A nanobody against a DUF4911 domain-containing protein, round by round

The target is a DUF4911 domain-containing protein from Desulfuromonadales, and the binder is a nanobody; each is numbered sequentially along its own chain.

Target sequence: MLEKLYFIVSRKDIGYMRFILESYDGLLFMRTIDAAKGLIEVGFHPSRRQDALALLQSLTVEVGLEPADPPADLAEL

Starting nanobody, the first parent: QVQLQESGGGLVQPGGSLRLSCAASGSISDFLFMGWYRQAPGKQREQVATIDIDGNPAYADSVKGRFTISRDNAKNTVYLQMNSLKPEDTAVYYCNAAPLGGRRGGGGSWGQGTQVTVSS

Predicted starting complex, target first:
């Protein structure tokens, strides 16, 4: 079961984020929830949490990620 | 919903110290990220420091060696110890957090913040 975090990022950086995350062999999984607002969902497996959080902390500095709540009423799929 | 309240700001001389507190209205034990951000007049909000659920900190380059972030899960509080303060540290400081699984919100909206002013 993936753990999930939500962030606001500049729309111009969404593609860069996806490119970077794909380089890490399934460490982080990104989904764009609201492209106009720059709302993204980032998931990782609990067994990889330390490495996933370390990468996210680095990206927070590089691309200015801001923590966000999930959209109201976001249902699990 | 967990709410976060910033406190501890004030007016201080260059080289001085302040300790900011981010008090949560409930448990922070499942917050995967918590952090401090700041916004100076005319500038965009920037990350200052974050601390993850395991206690690993990260800092913006401009504050490394001067600021220390910590969390106390028993007190539901995150702290930012600011030493060797400079005029460029003047800003409103905000706390924010990323809870596990999106089940509880502490992020998504910024509070009032706490003003830090470094002036001679």
């Amino acid at each position: 079961m993936l753990e999930k975090l939500y962030f606001i990022v500049s729309r111009k950086d969404i593609g860069y984020m996806r490119f970077i995350l794909e380089s890490y062999d399934g460490l982080l999984f990104m989904r764009t929830i609201d492209a106009a607002k720059g709302l993204i969902e980032v998931g990782f497996h609990p067994s990889r949490r330390q490495d996933a959080l370390a990468l996210l902390q680095s990206l927070t500095v590089e691309v200015g990620l801001e923590p966000a709540d999930p959209p109201a009423d976001l249902a699990e799929l | 919903q967990v709410q976060l309240q910033e406190s501890g700001g004030g007016l201080v001389q260059p080289g001085g110290s302040l300790r900011l507190s981010c008090a949560a209205s409930g448990s922070i034990s499942d917050f995967l990220f918590m952090g401090w951000y700041r916004q100076a007049p005319g500038k965009q909000r920037e990350q200052v420091a974050t601390i993850d659920i395991d206690g690993n900190p990260a800092y913006a380059d401009s504050v490394k060696g001067r600021f220390t972030i910590s969390r106390d899960n028993a007190k539901n509080t995150v702290y930012l110890q600011m030493n060797s303060l400079k005029p460029e540290d003047t800003a409103v400081y905000y706390c924010n957090a990323a809870p596990l699984g999106g089940r509880r919100g502490g992020g998504g909206s910024w509070g009032q913040g706490t003003q830090v002013t470094v002036s001679s």

The structures and the binding outcomes described here all come from computer prediction, and none has been measured.

The first round makes one change, D54Y, in CDR2 of the binder. In the parent, D54 is a short, negatively charged residue with no lasting contact on the target. What happens when a large aromatic residue takes its place?

Prediction: D54Y is predicted to bind better than the parent, and it becomes the new parent. Y54 now lies against the target's R49, Q50 and L53. A98 of the binder also gains a contact with the target's L5, while F33 loses one with Q57. A likely reason is that the broad aromatic ring covers a stretch of helix that the small aspartate left open.

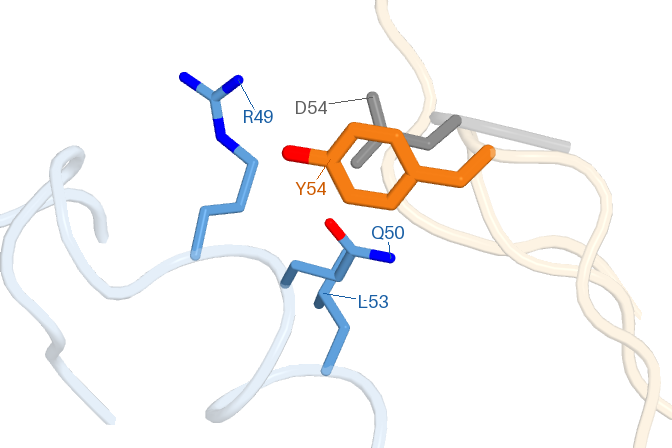
Close-up of D54Y, with the old binder side chain in gray, the new one in orange, and the target's R49, Q50 and L53 in blue. Each close-up shows one of several predicted models, with close polar atoms joined by dashes; the text goes by what most predictions agree on, which may be fewer bonds.

The next round combines Y54R in CDR2 with A97V, P99N and R104T in CDR3. In the parent, Y54 rests on the target's R49, Q50 and L53, and R104 lies against A72 and A75. A97 has only a light contact with P67, and P99 only light ones with K4 and L5. Does the set help or hurt?

Prediction: binding is predicted to be far weaker, so the parent stays. The model does not settle on a reliable placement for this variant, so there are no new contacts to interpret. One plausible factor is that R54 brings a positive charge close to the target's R49, which is also positive. With four changes made together, the drop cannot be pinned on any one of them.

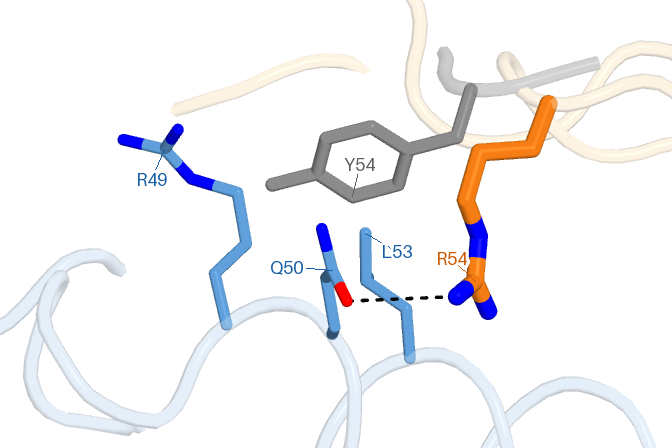
Close-up of Y54R, with the target's R49, Q50 and L53.

Now a single change in CDR3, N96T. In the parent, N96 sits against the target's P67. Threonine is similar in size but trades the polar amide for a hydroxyl and a methyl group. Which suits this spot better?

Prediction: predicted affinity rises, and N96T is carried forward as the new parent. T96 still touches P67. The clearer gains are next door, where the binder's Y37 now touches the target's L65 and E66 and hydrogen-bonds to the backbone of L65. In exchange, A98 loses L5 and the backbone of G105 loses a hydrogen bond to D69. Perhaps the less polar threonine is simply a better neighbor for a proline.

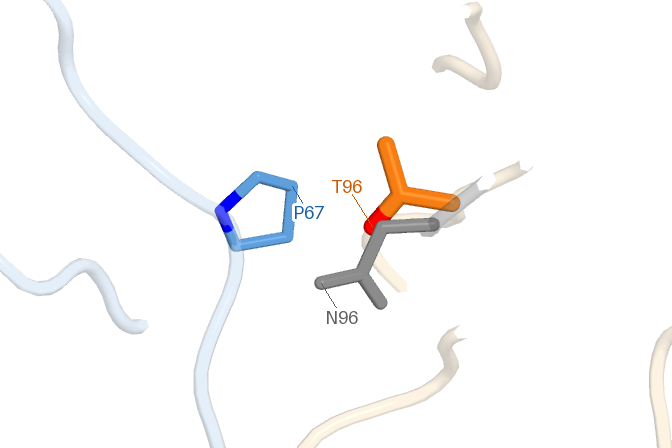
Close-up of N96T beside the target's P67.

The following round makes four changes in CDR3: T96N, G101A, R103G and G108A. In the parent, T96 touches the target's P67, G101 shares a backbone-to-backbone hydrogen bond with K4, and R103 and G108 each hydrogen-bond to D69 through their own backbone. Can the loop absorb all four?

Prediction: this variant is predicted to bind far worse, and the parent is kept. N96 still touches P67, and A101 touches K4 but no longer shares the hydrogen bond. G103 has no lasting contact, and A108 is left with only a slight one to D69. Elsewhere, Y37 loses L65, D52 loses L53, and W110 loses its hydrogen bond to the backbone of P67. The loss of hydrogen bonds to K4 and D69 fits the result, but the round does not show which change causes it.

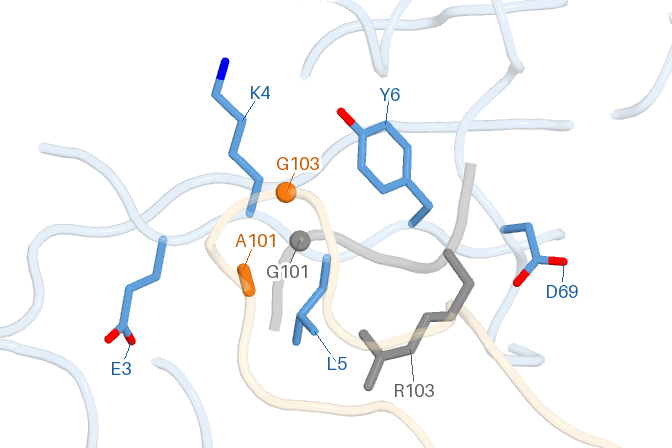
Close-up of G101A and R103G, with the target's E3, K4, L5, Y6 and D69.

Here G108A is made alone. In the parent, G108 in CDR3 hydrogen-bonds to the target's D69 through its backbone. Alanine adds just one methyl group. Is that harmless?

Prediction: the single change is predicted to bind worse, and the parent is unchanged. A108 keeps the backbone hydrogen bond to D69 and even adds contacts with P67 and A68, yet the neighboring W110 loses its contact with E66. The extra methyl may take up room that the tryptophan needs.

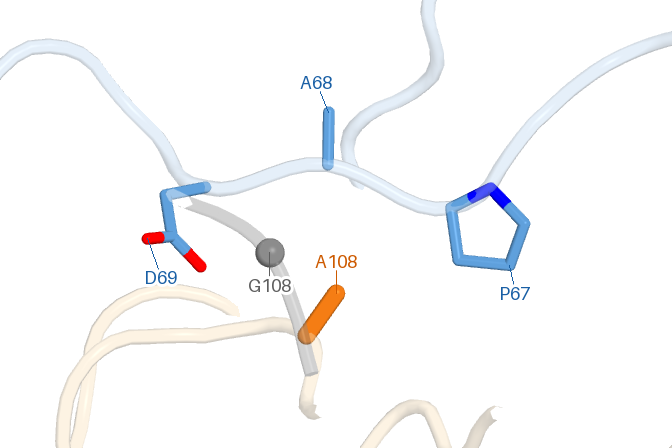
Close-up of G108A, with the target's P67, A68 and D69.

The next change is D52T in CDR2. In the parent, D52 touches the target's L53 and Q57. Threonine is of similar size but has no charge. Would it serve as well?

Prediction: predicted binding is weaker, and D52 remains. T52 holds on to L53 but loses Q57. The likely cost is the aspartate's strongly polar group, which suits a polar glutamine.

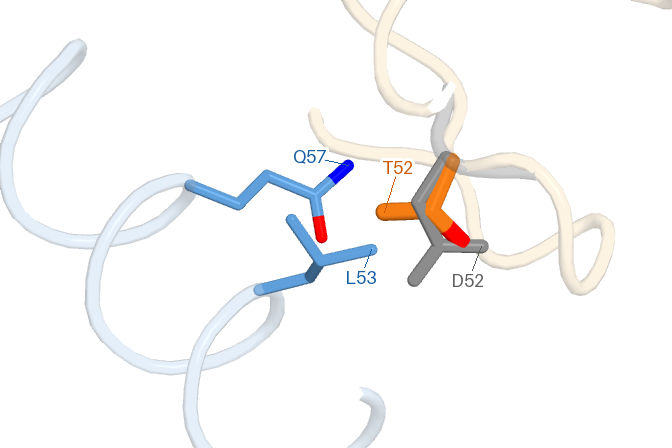
Close-up of D52T, with the target's L53 and Q57.

This round joins Y54D in CDR2 to T96N, P99A and G108A in CDR3. In the parent, Y54 hydrogen-bonds to the target's R49 and also touches Q50 and L53. T96 touches P67, P99 lies lightly near K4, L5 and D69, and G108 makes its backbone hydrogen bond to D69. What becomes of the interface?

Prediction: predicted affinity falls by a large margin, and the parent stands. D54 has only a faint contact with Q50, and A99 only a faint one with L5. N96 still touches P67, while A108 keeps its hydrogen bond to D69 and adds P67 and A68. Three neighbors also lose contacts: F33 with F7, D52 with L53, and W110 with P67. The shortened side chain at 54 is a reasonable suspect, though this combination cannot prove it.

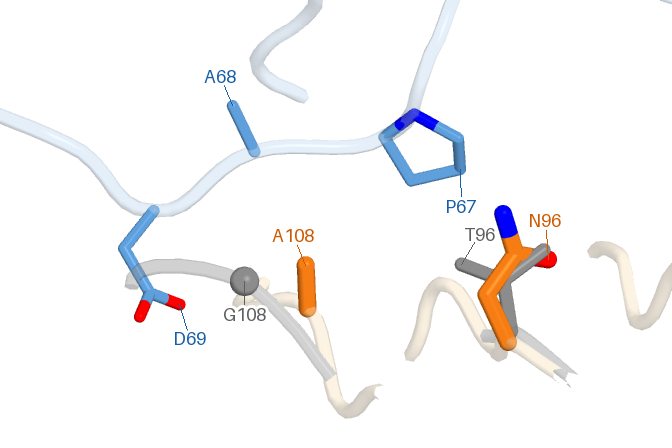
Close-up of G108A and T96N, with the target's P67, A68 and D69.

Four larger side chains now enter CDR3 together: T96L, A97E, P99K and G102M. In the parent, T96 touches the target's P67 and A97 only grazes it. P99 has light contacts with K4, L5 and D69, and G102 has light ones with K4, Y6, D69 and P70. Does more side chain mean more grip?

Prediction: the answer is no, with far weaker binding predicted, and the parent is retained. L96 still touches P67, but E97, K99 and M102 make only marginal contacts. Y37 loses L65 and P67, and W110 loses its hydrogen bond to the backbone of P67. Added bulk may be pushing the loop away from its neighbors' partners, but the four effects cannot be separated.

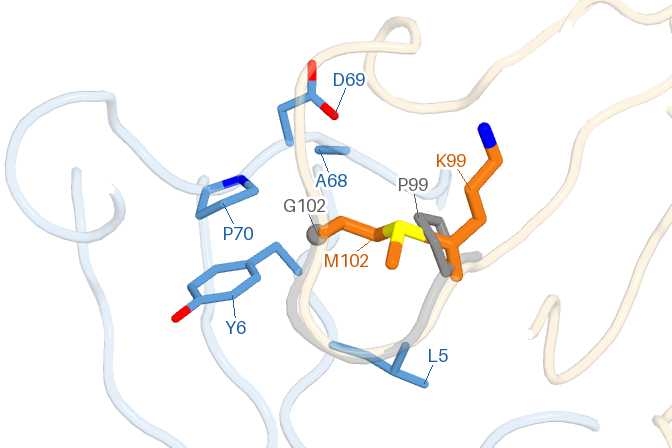
Close-up of G102M and P99K, with the target's L5, Y6, A68, D69 and P70.

Next comes A98L, again in CDR3. In the parent, the small A98 touches the target's P67, with nonpolar L5 and F7 nearby. Should a larger nonpolar side chain do better?

Prediction: A98L is predicted to bind worse, so alanine stays in the parent. L98 does touch L5, F7 and P67, but other binder residues pay for it: F33 loses F7, Q47 loses V61, and L100 loses E3. The chemistry matches the surface, so the likelier problem is size.

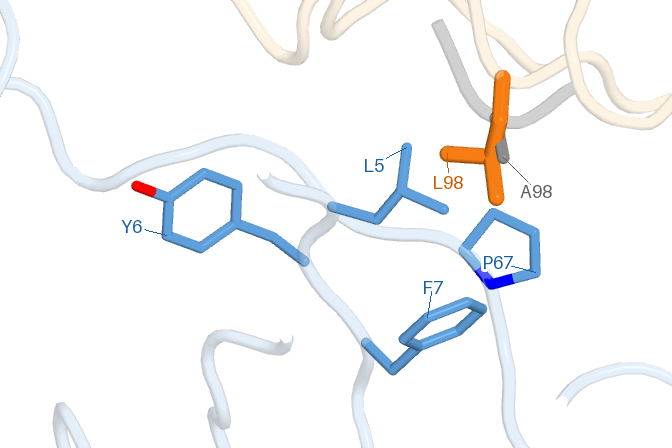
Close-up of A98L, with the target's L5, Y6, F7 and P67.

The next set is T50S in CDR2 with R103E, R104P and G105L in CDR3. In the parent, T50 hydrogen-bonds to the target's Q57. R103 makes a backbone hydrogen bond to D69, and G105 shares a backbone-to-backbone one with P70. R104 runs lightly along P70, P71, A72, L74 and A75. How much of this survives?

Prediction: predicted binding is much weaker, and the parent is kept. Once more the model gives no dependable placement, so the new contacts are unknown. R103E puts a negative charge near the target's negative D69, which may contribute, but no single change can be blamed.

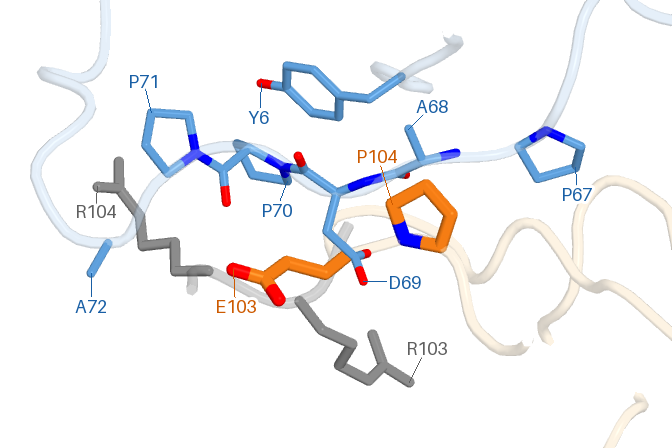
Close-up of R104P and R103E, with the variant laid onto the earlier design's pose and the target's Y6, P67, A68, D69, P70, P71 and A72 drawn.

Now Y54D is made by itself. In the parent, Y54 hydrogen-bonds to the target's R49 and lies against R49, Q50 and L53. Aspartate carries a negative charge that could, in principle, attract R49. Is that enough?

Prediction: this one change is predicted to bind far worse, and Y54 stays. D54 makes only a slight contact with Q50 and none with R49. Aspartate is probably too small to replace what the tyrosine covers, whatever its charge.

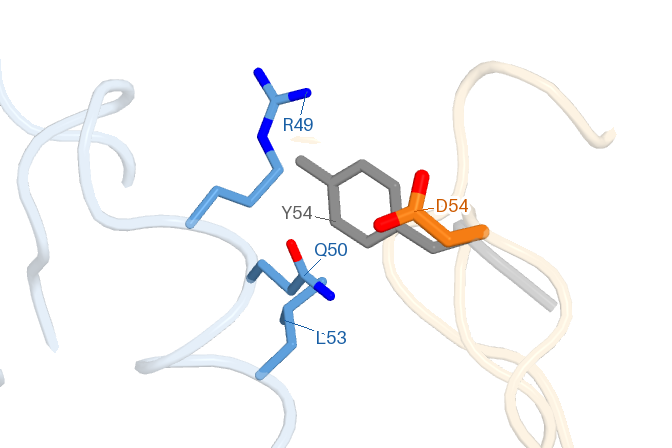
Close-up of Y54D, with the target's R49, Q50 and L53.

The same position gets a subtler change, Y54F. Phenylalanine keeps the aromatic ring of Y54 but lacks its hydroxyl, and the parent's tyrosine both hydrogen-bonds to the target's R49 and touches R49, Q50 and L53. Does the hydroxyl matter?

Prediction: it appears to, because Y54F is predicted to bind worse, and the parent is unchanged. F54 still touches all three target residues, but the hydrogen bond to R49 is gone. That loss is the most direct explanation.

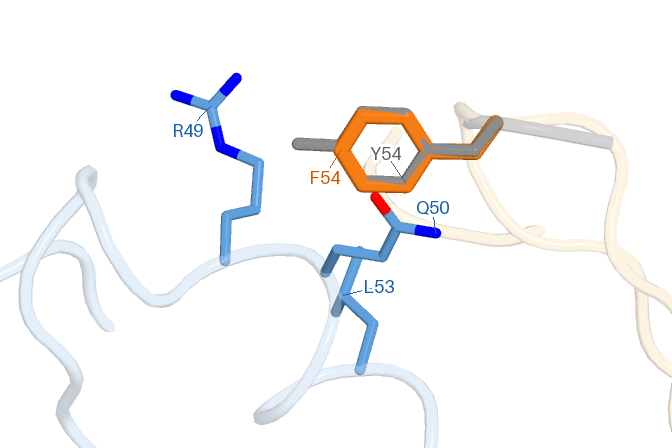
Close-up of Y54F, with the target's R49, Q50 and L53.

Back in CDR3, the change is G102T. In the parent, G102 has only slight contacts with the target's K4, Y6, D69 and P70. Could a small polar side chain make more of the spot?

Prediction: predicted affinity falls, and glycine is kept. T102 has no lasting contact with the target. The contacts lost were slight, so they explain little; threonine's extra bulk may disturb the loop.

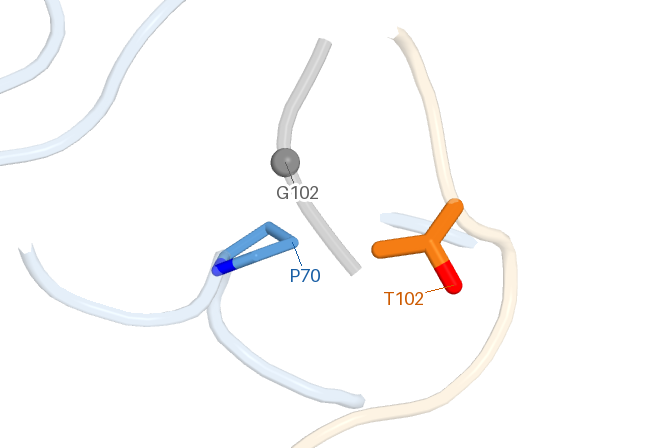
Close-up of G102T, with the old binder laid onto the new pose and the target's P70 drawn.

In CDR2, the next change is T50Y. The parent's T50 hydrogen-bonds to the target's Q57. A tyrosine helps at position 54; does one help here?

Prediction: T50Y is predicted to bind far worse than the parent, which stays in place. Y50 reaches T60 and P67 but gives up the hydrogen bond to Q57. Y37 loses L65, and W110 loses both E66 and P67. The large ring probably displaces neighbors that were already well placed.

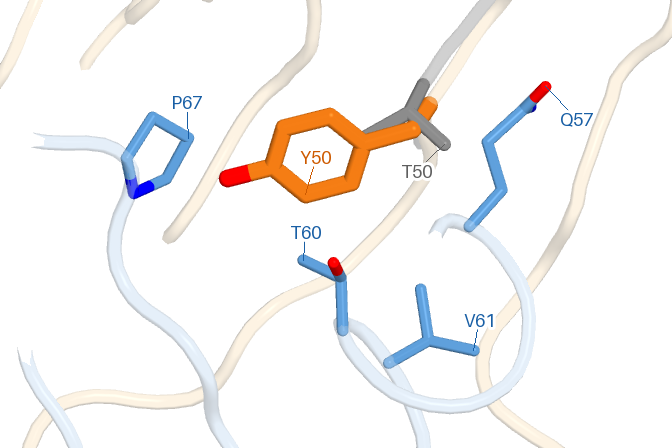
Close-up of T50Y, with the target's Q57, T60, V61 and P67.

The next change, L32Y, is in CDR1. In the parent, L32 lies against the target's L5, F44 and L53, a nonpolar group. Tyrosine is larger and adds a hydroxyl. Better or worse?

Prediction: L32Y is probably worse, a less certain call than most, and the parent is kept. Y32 keeps the old contacts, gains E3 and R49, and hydrogen-bonds to E3. Against that, D52 loses L53 and L100 loses E3. The contacts alone do not settle the matter, though the larger side chain may be crowding its neighbors.

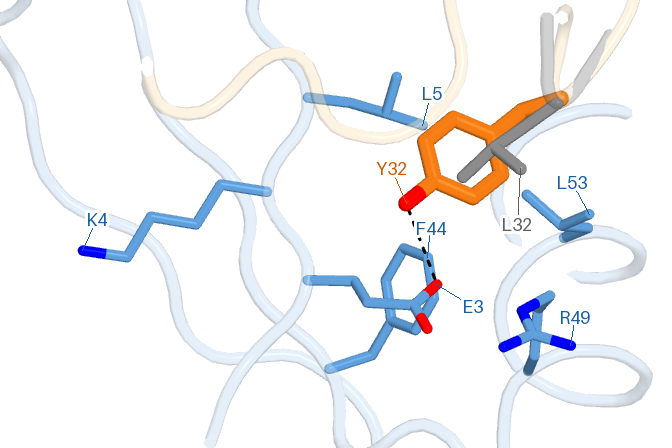
Close-up of L32Y, with the target's E3, K4, L5, F44, R49 and L53.

This round combines N56Q and P57T in CDR2 with P99Y and G106K in CDR3. In the parent, N56 makes a backbone hydrogen bond to the target's Q57, and P57 lies lightly against the same residue. P99 has slight contacts with K4, L5 and D69, and G106 has slight ones with D69 and P70. Do these four work together?

Prediction: predicted binding is stronger, and all four changes are carried into a new parent. Q56 keeps the backbone hydrogen bond to Q57, while its side chain hydrogen-bonds to the backbone of Q50 and touches A54. Y99 hydrogen-bonds to D69, whereas T57 and K106 still make only light contacts. Around Q57, T50 adds a direct contact, I51 a backbone hydrogen bond, and D52 a hydrogen bond. The longer, polar Q56 and Y99 plausibly help, but the four changes were not tested apart.

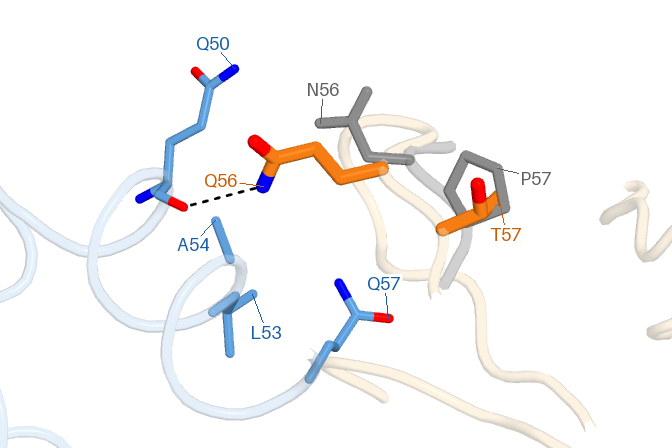
Close-up of N56Q and P57T, with the target's Q50, L53, A54 and Q57.

That last parent is the best design overall, and it is predicted to bind far better than the starting nanobody. It carries D54Y, N56Q, P57T, N96T, P99Y and G106K.

Final nanobody: QVQLQESGGGLVQPGGSLRLSCAASGSISDFLFMGWYRQAPGKQREQVATIDIYGQTAYADSVKGRFTISRDNAKNTVYLQMNSLKPEDTAVYYCTAAYLGGRRGKGGSWGQGTQVTVSS

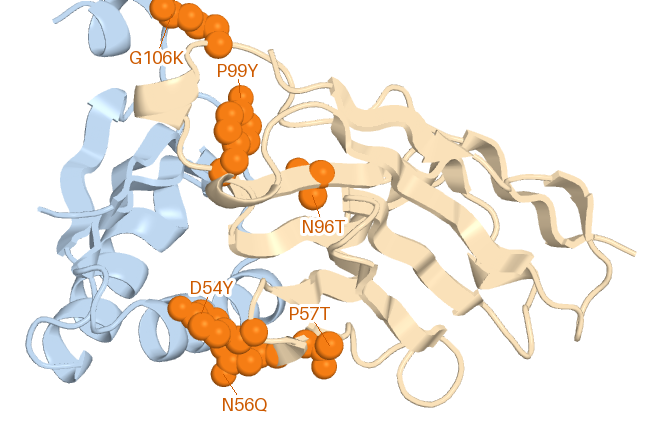
The whole final complex, with the target in pale blue, the binder in pale orange, and the side chains that differ from the start shown as orange spheres.

What does this target want from a binder? The predictions favor a tyrosine at 54, where the ring covers R49, Q50 and L53 and the hydroxyl bonds to R49; phenylalanine does worse and aspartate much worse. Near Q57 they favor compact polar residues, T50 and D52, over a bulky tyrosine at 50 or an uncharged threonine at 52. Glutamine at 56 and tyrosine at 99 look promising for reaching Q50 and D69, but they are supported only as part of a set. Against P67, threonine at 96 is preferred to asparagine. Leucine at 32 suits the nonpolar patch around L5 and L53, with some doubt about how much worse tyrosine is. In CDR3, the advice is to keep 98 small and to leave 102 and 108 as glycine, since added bulk there is predicted to weaken binding even when it brings new contacts. F33, Y37, R45, Q47 and W110 also hold the modelled interface, with R45 pairing its positive charge with the negative E66. None of these five was varied, so keeping them is a sensible default rather than a tested lesson.